# Antibody Fv variants against a tail fiber protein

The target is a tail fiber protein: MASILAPGNTAATSTDVVLAAGETATLGVYSAADGQLAGTMRFLVLMATPGADNVVADLTNHNRAVTVAGPGTFRVKRLASDGTAFGVFSEV

The starting Fv, numbered sequentially along each chain: VH: EVQLVQSGAEVKKPGSSVKVSCKASGYNFTNSLIHWVRQAPGQGLEWIGEIVAYIGDTNYNQKFKDRATLTVDKSTSTAYMELSSLRSEDTAVYYCARETLGGGEAFNFDIWGQGTLVTVSS VL: DIQMTQSPSSVSASVGDRVTITCKASQGIGNELAWYQQKPGKSPKLLIYAANKLASGVPSRFSDSGSGTDFTLTISSLQPEDFATYFCQQLYSASITFGGGTKVEIK

Structure prediction before any mutation:
């Protein structure tokens, strides 16, 4: 498990997760504290394609992690919120 | 060509509501946030709120949260802003603006609609 | 909310002049700052984002310097098409805010 975005509640984008064909990664949110999820947790999982990034999933209080499969480059965008600080981890 | 095209000007009475549309074309609408910003005559820019086109999740400026409603229709690539309980100080040009999620450059409004004048008068 | 204080409110300049506009945030915003140009009767146009990146098609005479709380937009050699109002914007917090604007007008 590696942090690809430090905990916060401001807008930010994670470092890239580059996967080869046949590789998978689990992308999920974590809190620095055992924090209450107040308000909307707003994280979008993006897959890079030529000329665009595409939303392929979101991370919510009900679905705190998703598994993505290569080949592809993935990143997670945290939208700004007033809620608990959350970061993003990757687990290969 | 990437465009945001807004509905036409409106004249409203105090206490009524207005719903402004913002139709997107030339890109994948769900890969964006749509923001709403207003500008009163001779004044600066004031952010009203945002909506994530993919999931319809919203975030509002606290000043507007009890009166503004943002929605999207993904099938028509159209965002809507409804403002209720209108007052004369709500007279302004209302803009929609795209924040693209692509290219890791998610922190700017790169395409703006042409603006919709809403006039609130008795 | 993060307050964005722009100065000056207006500047009178000639073609070829170097123009500087400052924007100060009430708290640190990292590099989450954008600049917009607005001509009368038109919608704003993005000039600079992430504090130092030019938007597509924006001439290199536009630049930004600064970080954290203090940012400066510079037009290195003012052109006739640059007479407009300029706004800064922070996108750091959940409540997005703009500066009050700076009108650049013909001397």

Every structure and binding effect described here is computed, and none is measured.

## The heavy-chain loops and CDR-L1

Step 1 is H:Y54L (H: and L: mark the binder's heavy and light chains; target residues have no prefix). This CDR-H2 tyrosine rests against V55 and A57 on a target strand. Predicted affinity is lower, so the starting design stays the running best. The variant has no reliable pose, but leucine probably cannot cover the strand as a flat ring does.

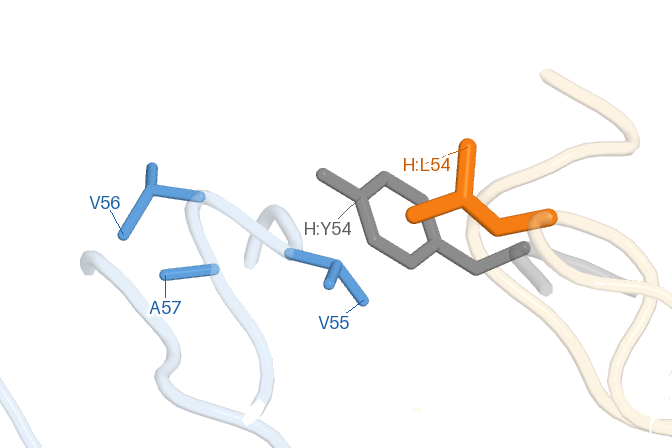
H:Y54L near V55, V56 and A57, with the old side chain gray, the new one orange and target residues blue. In every panel, a dashed line is a polar contact in that particular model; the text follows the consensus of the predictions, so the two can differ.

Step 2, H:L101N, changes a CDR-H3 leucine nestled against L44, L46 and K77. The result is a large predicted loss. The model cannot place the variant with confidence, likely because a polar amide suits this greasy patch poorly.

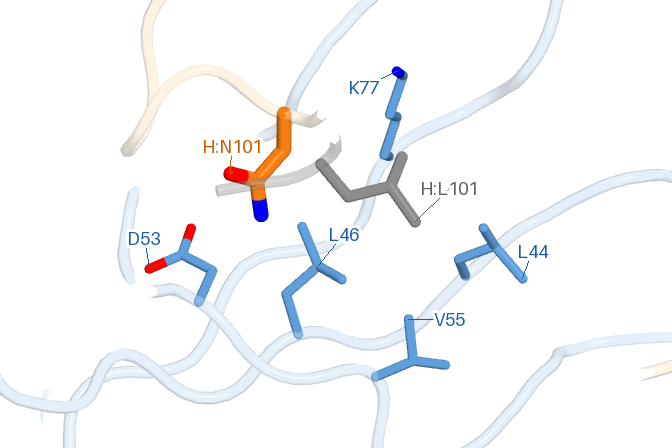
H:L101N overlaid on the earlier pose, near L44, L46 and K77.

Step 3 makes L:E32Y in CDR-L1, where the glutamate only grazes A11. Predicted affinity is higher, and this becomes the running best. The tyrosine lies against A11 and hydrogen-bonds to its backbone, while the H:G104 backbone gains a hydrogen bond to T13. Better packing against this target loop is the likely benefit.

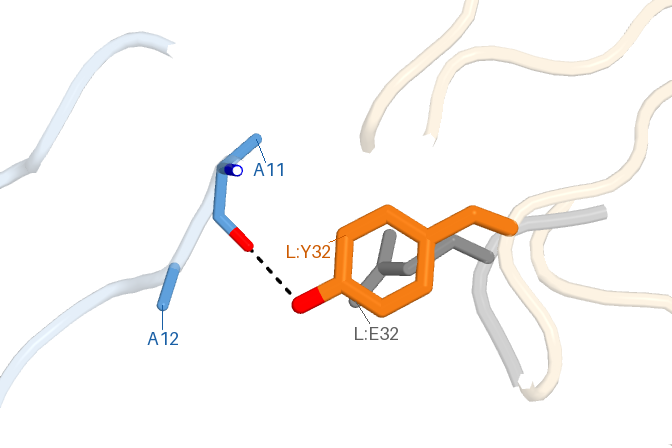
L:E32Y beside A11 and A12.

Step 4, H:L101D, returns to the leucine touching L44, L46 and K77. By the model, this variant is far less likely to bind. No dependable pose emerges. Aspartate could in principle pair with K77, but burying a charge beside two leucines probably costs more than that would repay.

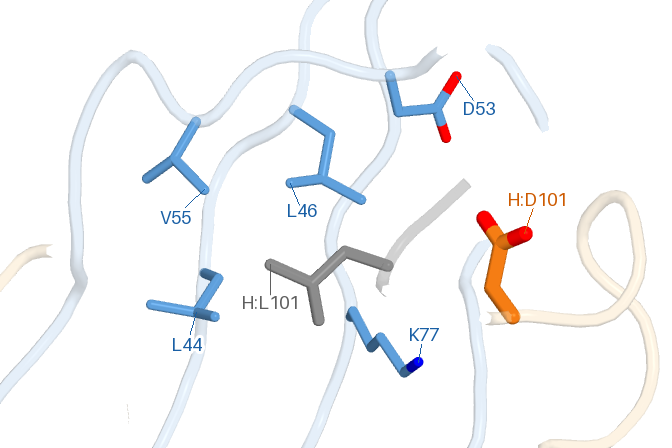
H:L101D overlaid on the earlier pose, near L44, L46 and K77.

Step 5 repeats H:Y54L, removing the ring from V55 and A57 with L:Y32 now present. Predicted affinity is much lower than for the running best. The pose is again uncertain, suggesting that the new light-chain contact cannot stand in for this ring.

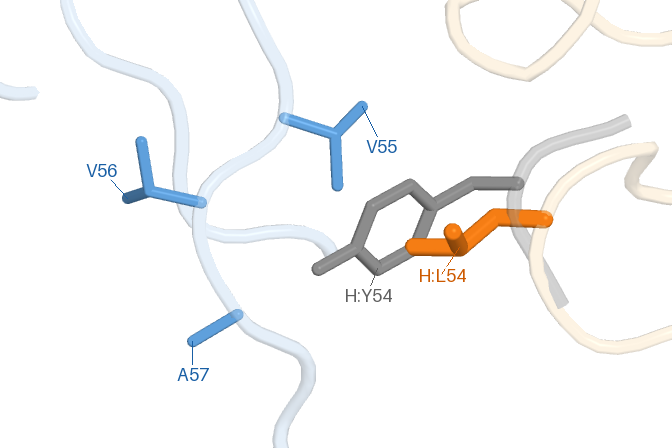
H:Y54L beside V55, V56 and A57.

## Charged contacts and the light-chain edge

Step 6 combines H:I55L/H:D57K in CDR-H2, where the isoleucine touches D58 and the aspartate forms a salt bridge with R42. The pair gives a predicted loss. H:L55 contacts L44 and D58, while H:K57 lies against R42 and hydrogen-bonds to the G39 backbone. Trading a salt bridge for neighboring positive charges is a plausible cause, though neither substitution is tested alone.

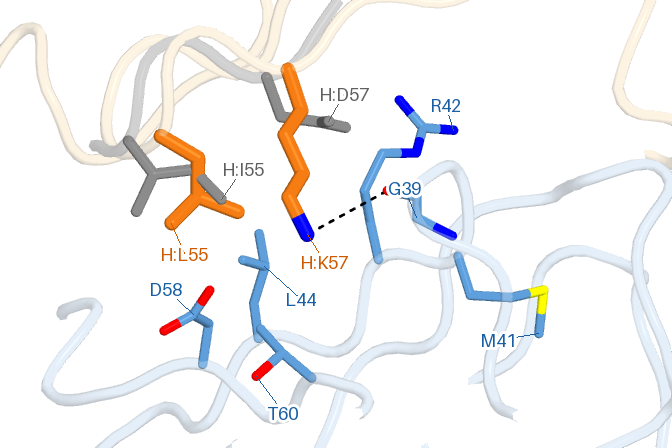
H:I55L/H:D57K with G39, R42, L44 and D58.

Step 7, H:E99R, reverses the charge of a CDR-H3 glutamate paired with K77. Binding becomes far less likely, by the model. There is no trustworthy pose, but the arginine would presumably repel the lysine that glutamate attracts.

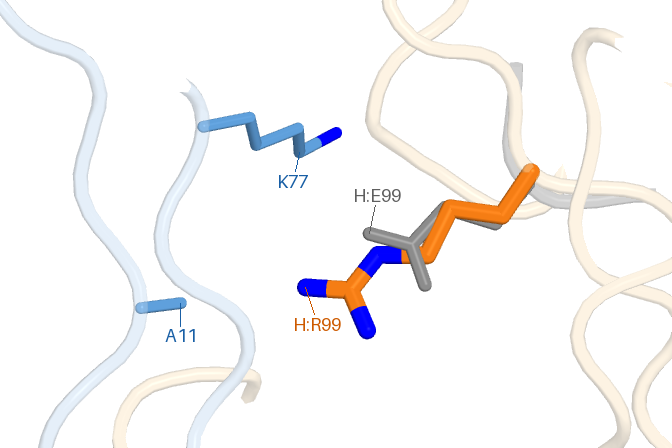
H:E99R overlaid on the earlier pose, near A11 and K77.

Step 8 is L:Y32M, replacing the tyrosine that covers A11 and bonds to its backbone. Predicted affinity is about unchanged, and the running best keeps tyrosine. Methionine retains the packing without the hydrogen bond, which suggests that packing matters more here.

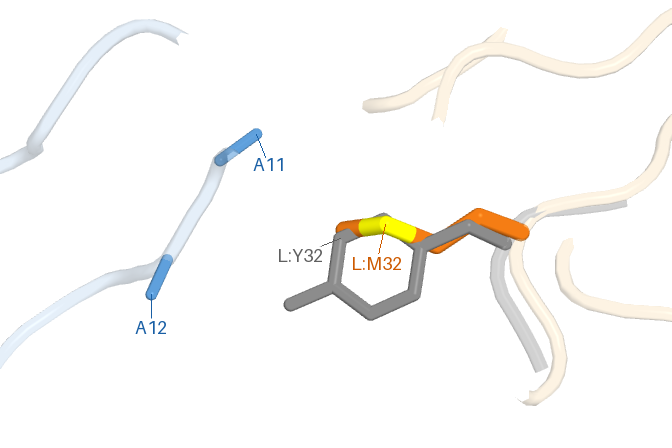
L:Y32M beside A11 and A12.

Step 9, H:E99D, shortens the salt-bridge partner of K77 while preserving its charge. A large predicted loss follows, with no settled pose. Taken with the arginine result, this suggests the position needs both a negative charge and glutamate's reach.

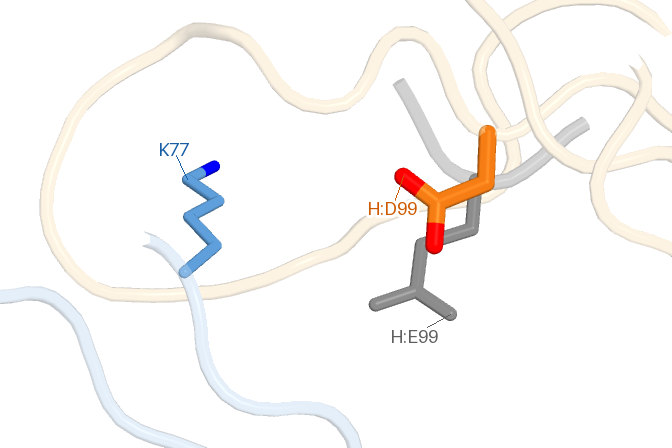
H:E99D beside K77.

In step 10, L:Y32W puts a larger ring in place of the tyrosine bonded to the A11 backbone. Predicted affinity is lower. Tryptophan touches A11 and A12 but lacks the hydrogen bond, and H:F107 loses its contact with A12. Since methionine manages without that bond, crowding is the likelier explanation.

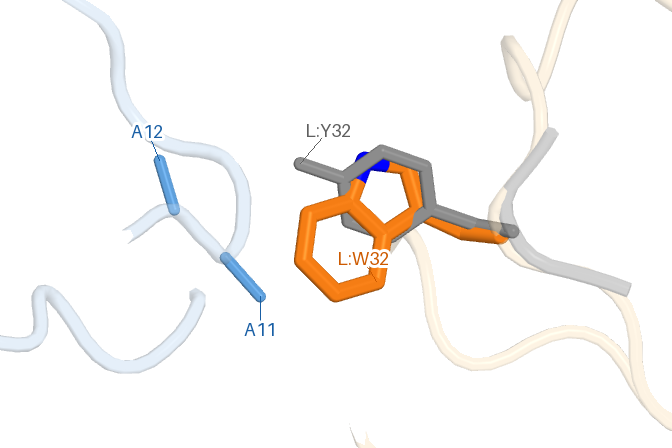
L:Y32W beside A11 and A12.

Step 11 tries H:L101E at the leucine lying on L44, L46 and K77. Predicted affinity is far lower, and the model finds no convincing placement. Asparagine, aspartate and glutamate all fare alike, pointing to a need for nonpolar surface here in this version of the loop.

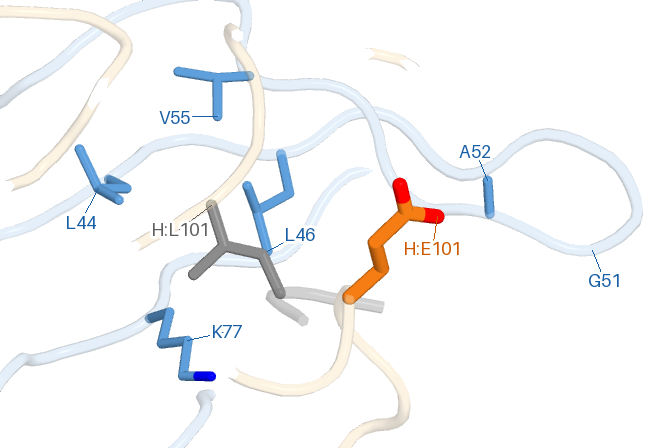
H:L101E overlaid on the earlier pose, near L44, L46 and K77.

Step 12, L:A94L, enlarges a CDR-L3 alanine that sits against A80 and S81. The model makes this variant less likely to bind. Leucine touches D82 instead, perhaps because it is too big for the space alanine occupies. The running best still carries only L:E32Y.

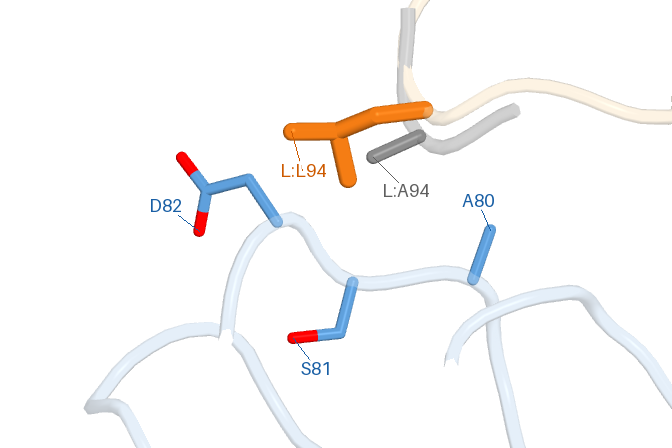
L:A94L near A80, S81 and D82.

## CDR-H3, CDR-H2 and the target strands

Step 13 pairs H:G104R/H:F107V in CDR-H3. The glycine backbone bonds to T13, and the phenylalanine contacts A11, A12 and K77. This is a predicted gain, and both substitutions join the running best.

H:R104 forms a salt bridge with D16 and a hydrogen bond to the S14 backbone, while H:V107 only brushes A11. Elsewhere, L:Y32 adds packing and a hydrogen bond with T10, H:L101 loses L46, and L:A94 loses A80. The new charge pair may outweigh the lost packing, or the smaller valine may let L:Y32 settle closer; the two contributions cannot be separated.

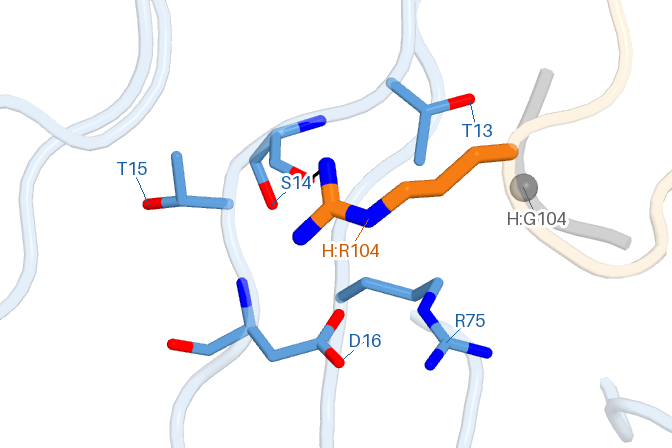
H:G104R near T13, S14, D16 and R75.

Step 14, H:Y54F, removes the hydroxyl from a tyrosine that now bonds to the V56 backbone as well as touching V55 and A57. Predicted affinity holds roughly level, so tyrosine stays. Phenylalanine keeps just the V55 contact. Set against the leucine results, this implies that the aromatic ring matters more than its hydroxyl.

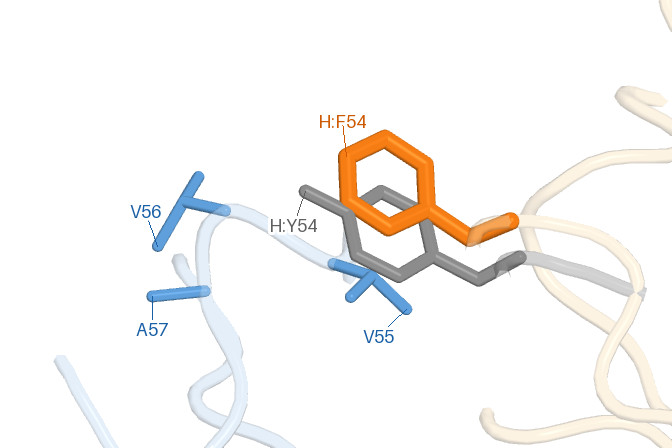
H:Y54F beside V55, V56 and A57.

Step 15 is H:T100W, at a CDR-H3 threonine whose backbone hydrogen-bonds to K77. Predicted affinity is much higher, making this the running best. The tryptophan rests on A52, and the loop's contacts rearrange. The backbones of H:L101 and H:G103 now bond to K77, and H:G102 pairs backbone to backbone with D53. In exchange, H:L101 stops packing against L44 and K77, and H:G103 releases D53. The bulky ring may both cover A52 and steer the loop into a shape with better backbone hydrogen bonding.

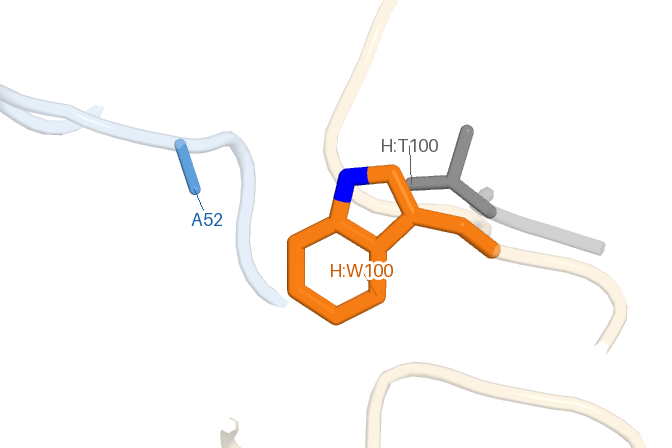
H:T100W beside A52.

## The whole interface

The best design overall carries H:T100W/H:G104R/H:F107V/L:E32Y and is, by the model, far more likely to bind than the start, with a confidently predicted interface.

Its sequence: VH: EVQLVQSGAEVKKPGSSVKVSCKASGYNFTNSLIHWVRQAPGQGLEWIGEIVAYIGDTNYNQKFKDRATLTVDKSTSTAYMELSSLRSEDTAVYYCAREWLGGREAVNFDIWGQGTLVTVSS VL: DIQMTQSPSSVSASVGDRVTITCKASQGIGNYLAWYQQKPGKSPKLLIYAANKLASGVPSRFSDSGSGTDFTLTISSLQPEDFATYFCQQLYSASITFGGGTKVEIK

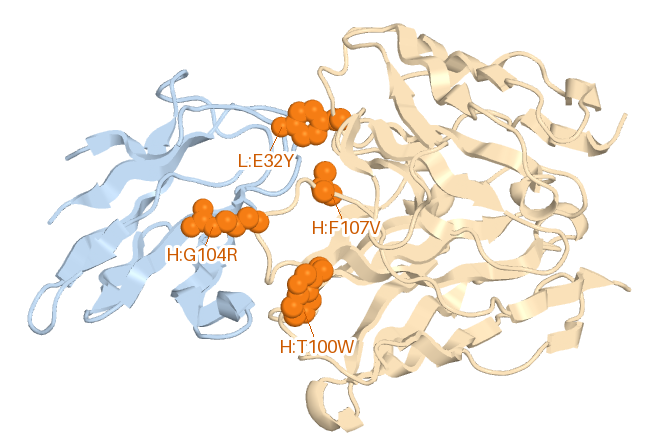
The final complex, with the target pale blue, the binder pale orange and side chains that differ from the start as orange spheres.

The predictions favor a binder that covers the strand from A52 to D58, with tryptophan at H:100 and an aromatic ring at H:54, while the CDR-H3 backbone bonds to D53 and K77. H:N31 also hydrogen-bonds to this strand, and H:E50 pairs with R42, though neither is varied. Near D16, arginine at H:104 is favored together with valine at H:107. On the light chain, tyrosine or methionine suits L:32 against A11, and a small alanine suits L:94.

The predictions also favor keeping glutamate at H:99 and leucine at H:101. That evidence predates the CDR-H3 changes, however, and the final model shows neither the H:E99 salt bridge nor the H:L101 packing. The choices to avoid are polar or acidic residues at H:101, a shorter or positive side chain at H:99, leucine at H:54 or L:94, tryptophan at L:32, and the H:I55L/H:D57K pair beside R42.